# Side-chain swaps in a minibinder against a Catalinimonas protein

Target, a Por secretion system C-terminal sorting domain-containing protein from Catalinimonas alkaloidigena: MIMQLMKKIIHIFIVSLFAFGMWGEAAAVRAQDRGEVSLRRDERSVSSVQSGVHIYPNPIVGKAVIEYTLAPEVREAKVMIFNILGNLTKEIALSQYDTKVDLPANELSAGVYFYSLYLDGVRQDTKRLVVK

Starting binder, 80 residues: DDEDEEDDDEDAERVELLKAILNVLEDDGEMDADELRAIIRNLERNMKRFSRRVRPLLRRMLAVLKRKVAEVEAAEEFAD

The two are predicted to dock like this:
């Protein structure tokens, strides 16, 4: 039902905005990030709550837009689009100055894809994308 | 002792991504049977291109997708 999907989207969006304001306080707990731990392979998954991305329309028919919010501390952000095998099909850099960027979806074959927001090299949530 | 993968770092990254994709597939209820079958064919055609570390995950993905095809076909027979 469309109503249930809308509730999930609203919840994700609200939580992302709230956690965005708390991002700066988490930095005070990062004693292990003071450069002493250059071997930190156990980096915590950065919560997607403070930053987020949506591609619409989904399914894509012709044109599509990547709409996003980035926490101010993020230095590099991109959306990576993968096929079912995990192969990269598109990589779109995101600007801190904008909240939207066009997806050149006409270069994607019809099919099912998966995309993720990457923040400073760390993968966030993965979502489905259908191209018609 | 330290006999683990020397060139398996790329496989480990792919496995984590494929796990995320599998989770999306399990939760998704909007793909039709033709889309699912196309994915299944793609996985089967490409299976042997992947290492022994990756293939078991792809087989699990195939099993999930085949179950979903059966579910979608059953739902299409049911007239809501």
């Amino acid at each position: 039902m469309i109503m249930q999907l809308m509730k999930k989207i609203i919840h994700i969006f609200i939580v992302s905005l709230f956690a965005f304001g708390m991002w700066g306080e988490a930095a005070a707990v990062r004693a292990q990030d003071r450069g002493e731990v250059s071997l930190r392979r156990d980096e915590r998954s950065v919560s997607s709550v403070q930053s987020g991305v949506h591609i619409y329309p989904n399914p894509i028919v012709g044109k599509a837009v990547i709409e996003y919010t980035l926490a101010p501390e993020v230095r590099e952000a991109k959306v990576m689009i993968f096929n079912i095998l995990g192969n990269l099909t598109k990589e779109i850099a995101l600007s801190q100055y904008d909240t939207k960027v066009d997806l050149p979806a006409n270069e994607l074959s019809a099919g099912v894809y998966f995309y993720s927001l990457y923040l400073d090299g760390v993968r966030q949530d993965t979502k489905r994308l259908v191209v018609k | 002792d330290d006999e683990d993968e020397e060139d398996d770092d790329e496989d480990a990254e792919r496995v984590e991504l494929l796990k995320a994709i599998l989770n999306v597939l399990e939760d998704d209820g909007e793909m039709d049977a033709d889309e699912l079958r196309a994915i299944i064919r793609n996985l089967e055609r490409n299976m042997k291109r992947f290492s022994r570390r990756v293939r078991p995950l792809l087989r699990r993905m195939l099993a999930v997708l085949k179950r979903k095809v059966a579910e979608v076909e059953a739902a299409e027979e049911f007239a809501d």

The target site combined nonpolar strand residues (F82, V112, F114, V130) with the I84–L85 loop, bordered by N87, R123, T126, K127 and R128. The starting binder covered it mainly with helices 1 and 2 and their connecting loop. Every structure and binding outcome here was computed, not measured. Each mutant was compared with the parent, the best design up to that point.

## Mutant 1

When L18N+E35K+I39L was introduced, the predicted complex was weaker. The binder adopted a different pose: helix 1 position 18 left target L85 to hydrogen-bond with target W23. In helix 2, K35 moved to target L85, abandoning V112 and the K132 salt bridge, while L39 also traded V112 for L85.

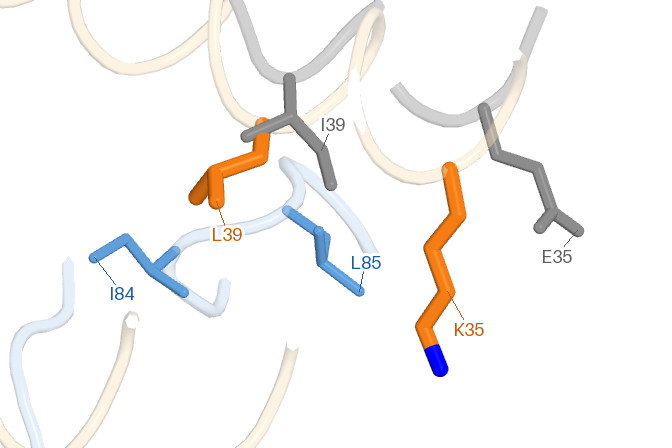
I39L and E35K near target I84 and L85, with old side chains gray, new ones orange and target residues blue. Dashes in these pictures mark polar contacts in a single prediction; some don't hold up in repeat predictions, and the text doesn't count them.

## Mutant 2

The complex with D2N+G29P+R60G was likely looser than the parent's. None of these positions held a steady target contact before or after, so contacts did not explain it. Proline in the loop or glycine in helix 3 may have disturbed the backbone.

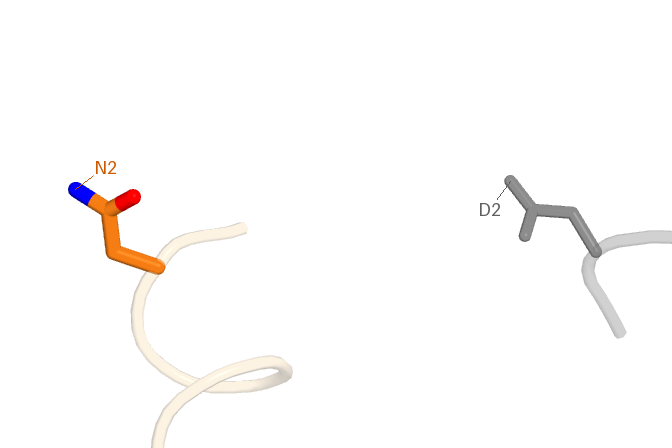
D2N, with no target residue close enough to show.

## Mutant 3

V24Y+D28T+N42W was predicted to bind far more weakly, and no reliable pose emerged. Helix 1 V24 had rested on target F114, T126 and R128, where tyrosine may have been too large. Threonine also removed the loop charge that paired with target R128, and tryptophan added bulk near target I84 and L85.

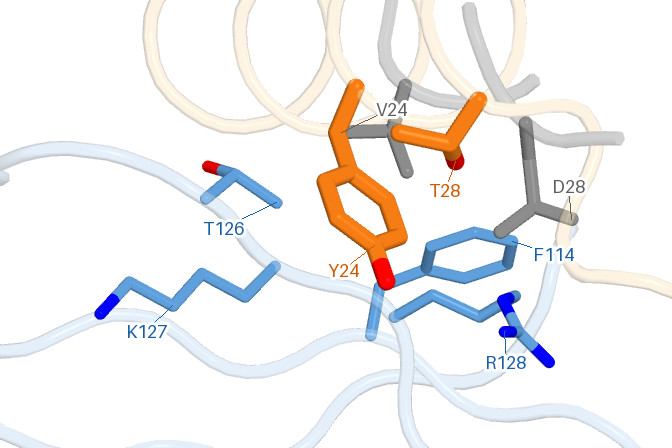
V24Y and D28T beside target F114, T126, K127 and R128.

## Mutant 4

The V24F+L25F+E35F mutant showed greatly reduced predicted binding. Its placement was uncertain. Two new rings may have crowded target F114, which V24 and L25 had covered, while the third replaced the acid paired with target K132.

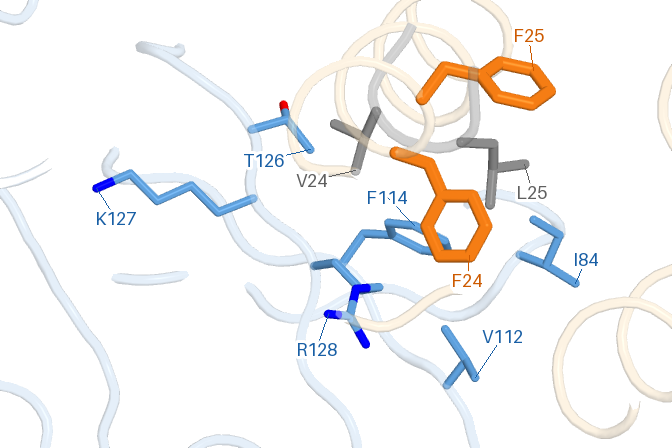
V24F and L25F near target V112, F114 and R128.

## Mutant 5

Affinity with I21H+N42T+L43I was estimated to be higher than the parent's. Helix 1 H21 stayed on target F114, and helix 2 I43 on target I84. T42 packed against target I84 and L85, which asparagine had only grazed, perhaps helped by threonine's methyl group. Binder A20 also gained target T126. No swap could be credited alone, and all three were carried forward.

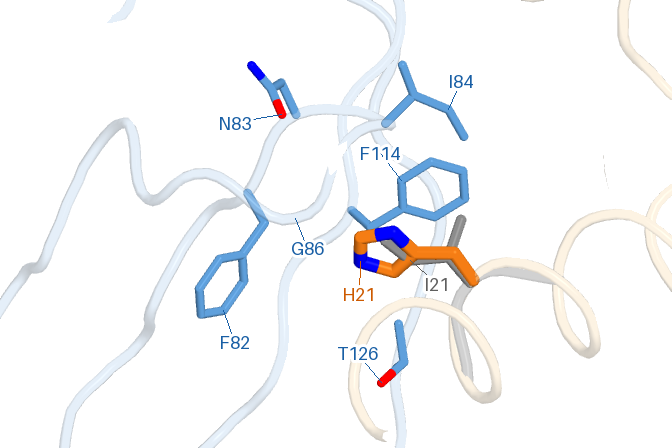
I21H among target F82, N83, I84 and F114.

## Mutant 6

When E16S+A38L+V64A was introduced, the modelled complex was weaker. Helix 1 S16 hydrogen-bonded to target R123, which glutamate had scarcely reached, and positions 38 and 64 stayed off the target. Packing was lost between binder A20, D28 and M31 and target T126, R128 and V112, respectively, possibly outweighing the gains.

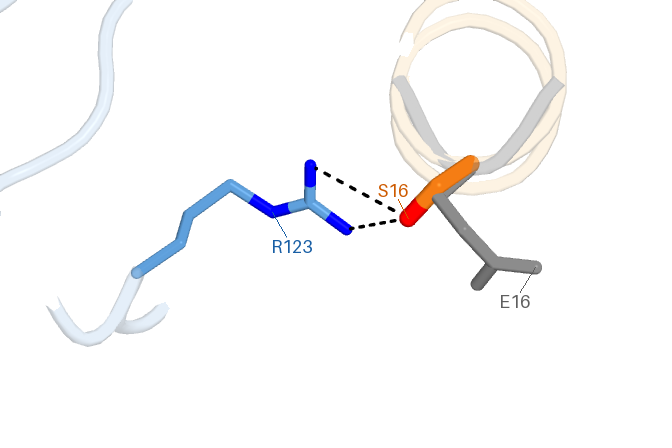
E16S beside target R123.

## Mutant 7

The complex with R14S+V24Y+M31D was likely far looser than the parent's, with no dependable pose. Serine removed the long helix 1 arginine that hydrogen-bonded to target N87 and the L85 backbone. Aspartate replaced loop methionine's nonpolar contact with target V112, and position 24 again carried a ring.

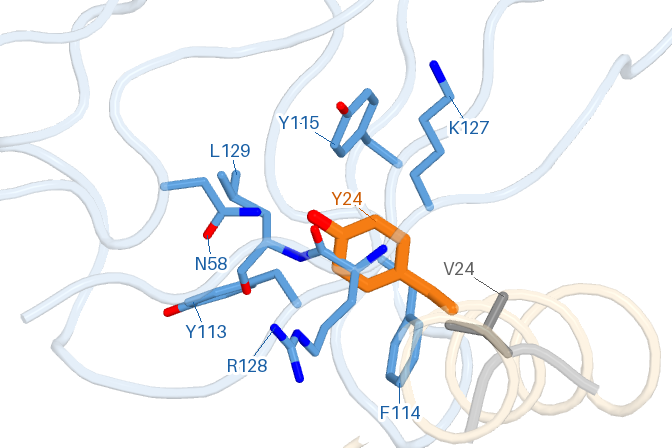
V24Y near target F114, K127 and R128.

## Mutant 8

D7N+M31F+R49F was predicted to be about equivalent to the parent, which was retained. F31 covered target V112 and R128 as methionine had, suggesting that this loop position had room for a ring. Positions 7 and 49 made no lasting target contact.

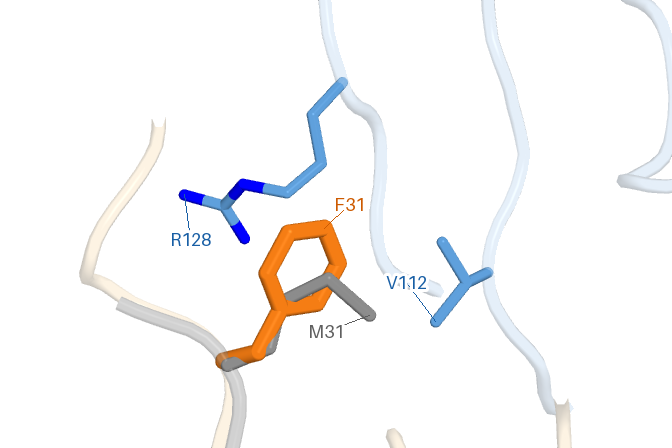
M31F beside target V112 and R128.

## Mutant 9

The D7S+M31N+T42D mutant showed reduced predicted binding. N31 hydrogen-bonded to target R128 but gave up packing there and on V112. D42 lost target I84 and L85, while position 7 stayed uninvolved. Polar groups appeared to be poor substitutes for nonpolar cover.

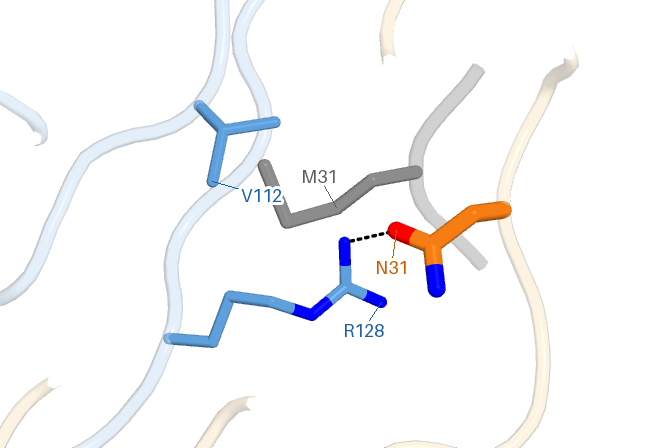
M31N near target V112 and R128.

## Mutant 10

Affinity with E30D+E35R+I43E was estimated to be far below the parent's, and the binder could not be placed reliably. I43E put a charge where isoleucine had met nonpolar target I84. E35R brought a positive charge near target K132, and E30D shortened an acid at the fringe of target R128.

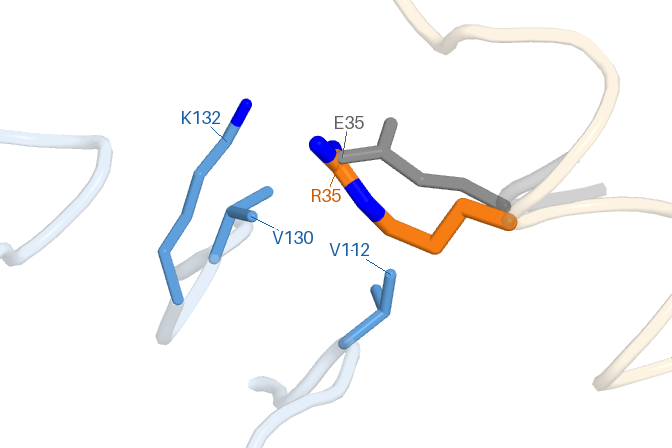
E35R near target V112, V130 and K132.

## Mutant 11

When R14F+E16L+E35R was introduced, the predicted complex was much weaker. No trustworthy pose remained. Phenylalanine could not supply arginine's hydrogen bonds to the target L85–N87 loop, and the other swaps removed acids near target R123 and K132, plausibly spoiling the charge match.

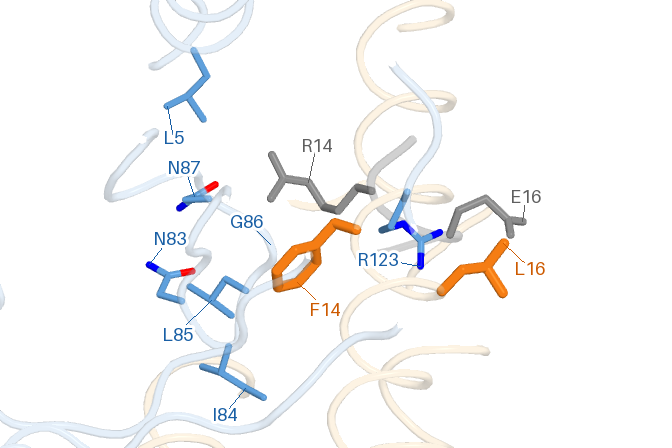
R14F and E16L near target L85, N87 and R123.

## Mutant 12

The complex with L17A+L18N+I39Q was likely looser than the parent's. Helix 1 A17 lost target F82, N18 only brushed target L85 and G86, and binder R14 lost its bond to the L85 backbone. Q39 traded target I84 for G111 and a hydrogen bond to the V112 backbone, apparently insufficient compensation.

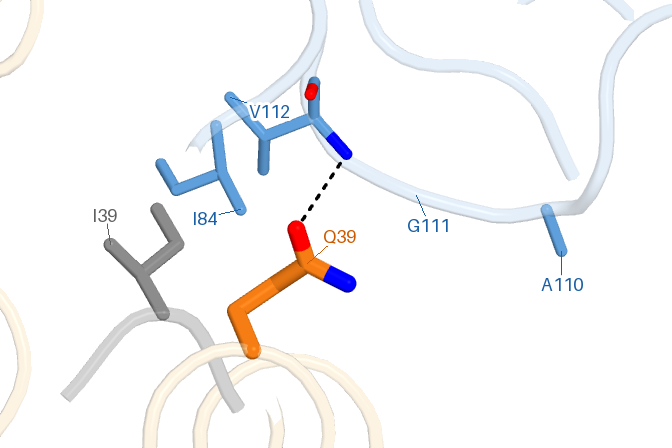
I39Q among target I84, G111 and V112.

## Mutant 13

L25W+E30D+M31E was predicted to bind far more weakly. W25 kept target F114, and D30 remained marginal. E31 formed a salt bridge with target R128 but lost V112, while binder D28 lost R128 and binder T42 lost target L85. The new bridge seemed merely to replace an old one, at a cost in packing.

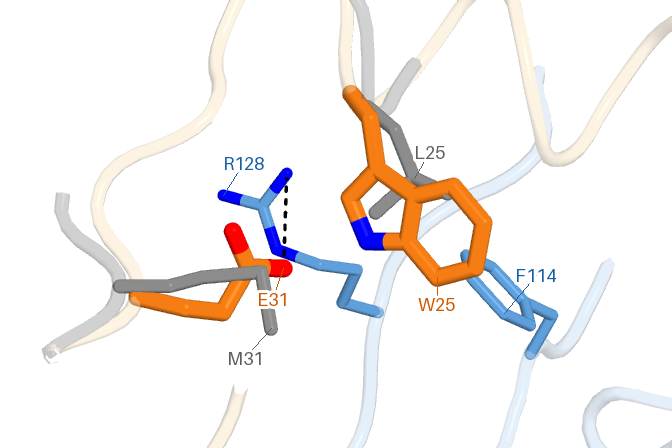
M31E and L25W beside target F114 and R128.

## Mutant 14

The V24I+I39V+N46R mutant showed essentially unchanged predicted binding and was not adopted. I24 kept target F114 and T126–R128, V39 kept I84 and V112, and helix 2 R46 kept L85. Small changes among branched side chains seemed tolerable at 24 and 39.

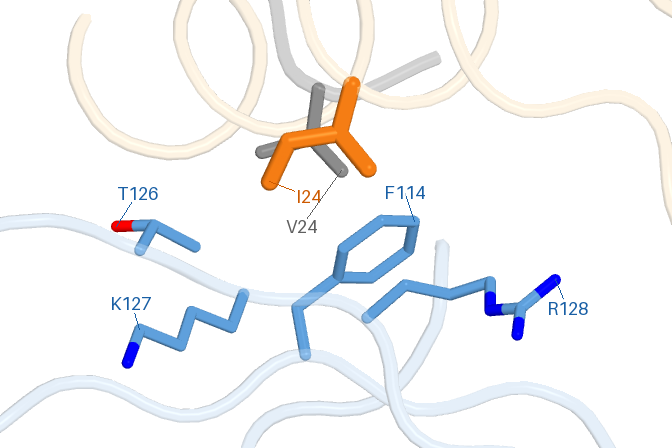
V24I against target F114, T126, K127 and R128.

## Mutant 15

Affinity with L17I+L25I+M31F was estimated to be higher than the parent's. I17 touched target G86 as well as F82, I25 stayed on F114, and F31 shifted from V112 to F114 while keeping R128. Binder H21 gained target I84, which binder M61 lost, and binder E35 replaced D28 in bridging to target R128.

M31F had been part of neutral mutant 8, so the gain may have depended on the isoleucines or the combination. All three swaps entered the parent.

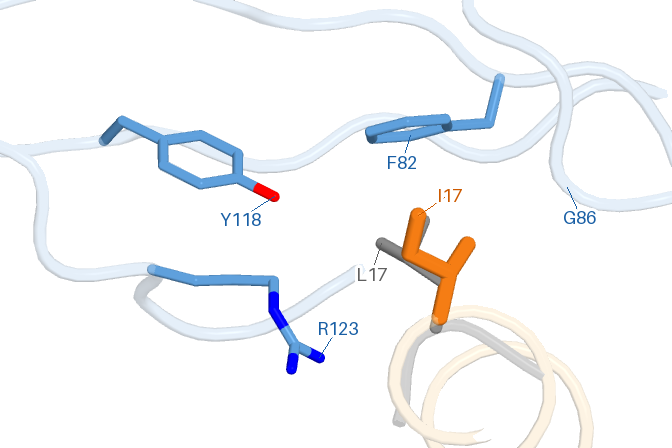
L17I near target F82 and G86.

## Mutant 16

When E16L+I25D+D28E was introduced, the modelled complex was much weaker, and its geometry was unresolved. Aspartate replaced the isoleucine on target F114, an unfavorable setting for a charge. The acids near target R123 and R128 were also removed and lengthened, respectively, leaving the cause uncertain.

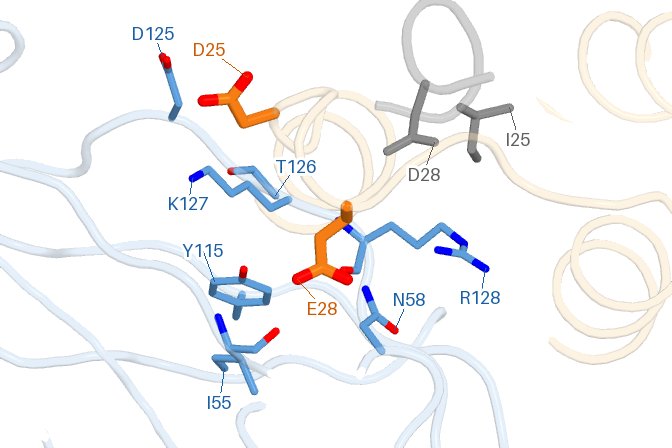
D28E and I25D near target T126, K127 and R128.

## Mutant 17

The complex with I17V+F31M+I43V was likely far looser than the parent's. V17 kept target F82 but lost G86, M31 kept R128 but lost F114, and position 43 remained peripheral. Binder V24 lost target K127, although D28 regained its salt bridge. Thinner packing was a plausible cause, but the contact changes were modest for so large a drop.

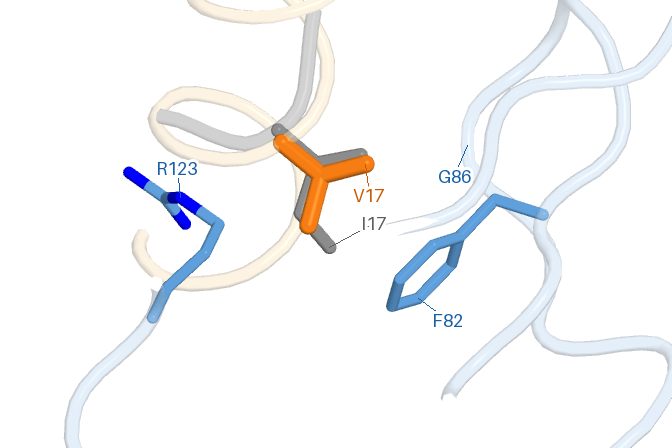
I17V near target F82 and G86.

## Mutant 18

F31R+E35A+N46D was predicted to bind far more weakly. Positions 31 and 35 both left the target, giving up packing on F114, R128, V112 and V130 and a salt bridge to R128. Arginine may also have been repelled by target R128. D46 stayed on target L85, and binder D28 again bridged to R128.

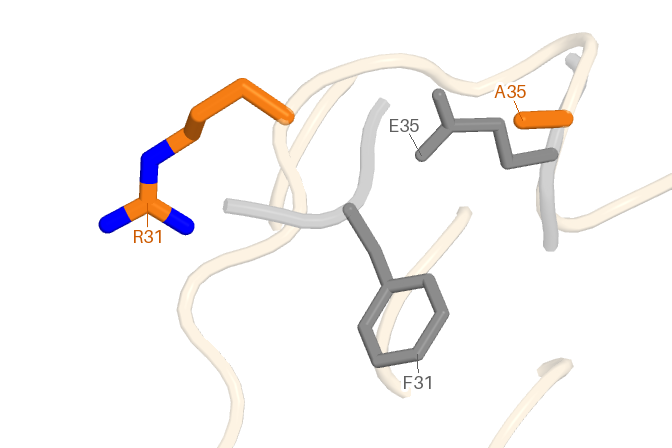
E35A and F31R, with no target residue close enough to show.

## Mutant 19

The A20K+D28Y+E35D mutant showed greatly reduced predicted binding. K20 kept target T126 and reached the like-charged R123, while Y28 still lay on target R128. D35 held target V112 but lost V130 and the R128 bridge, perhaps being too short. Binder D32 gained a bridge to target K132, but F31 slipped off target F114.

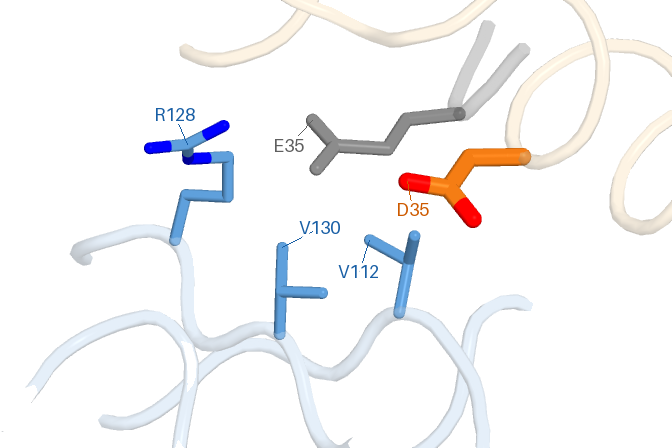
E35D near target V112, R128 and V130.

## What the predictions favored

The best design was mutant 15, carrying L17I+I21H+L25I+M31F+N42T+L43I, and was predicted to bind far better than the start.

Final binder: DDEDEEDDDEDAERVEILKAHLNVIEDDGEFDADELRAIIRTIERNMKRFSRRVRPLLRRMLAVLKRKVAEVEAAEEFAD

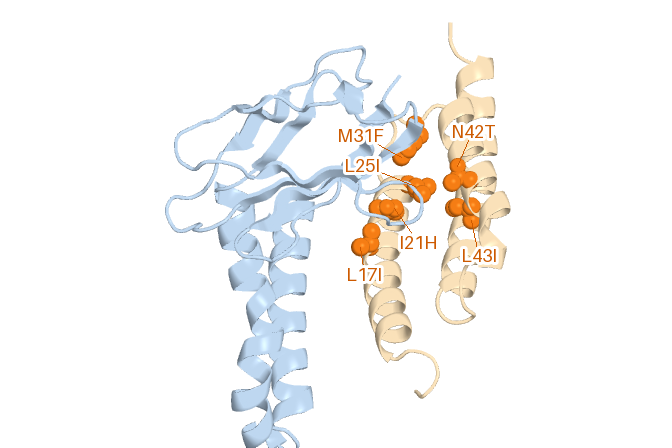
The final complex, with the target pale blue, the binder pale orange and side chains differing from the start as orange spheres.

The predictions favored close, largely nonpolar cover of target F114 by binder H21, V24, I25 and F31, with H21 also hydrogen-bonding to the target N83 backbone. Position 24 suited valine or isoleucine, whereas 31 accepted phenylalanine. They also favored binder I17 on target F82, and L18, I39 and T42 around target I84 and L85, supported by N46 and F50. At the edges, the preferred design kept binder R14 hydrogen-bonded to the target L85–N87 loop, and acidic D28, E30 and E35 around target R128.

Because swaps came in groups, individual effects remained inferences. The predictions argued against rings at binder position 24, polar or charged residues at 18 and 31, acids at 25, 42 and 43, and replacing R14, D28 or E35. New hydrogen bonds or salt bridges did not rescue mutants that gave up nonpolar packing.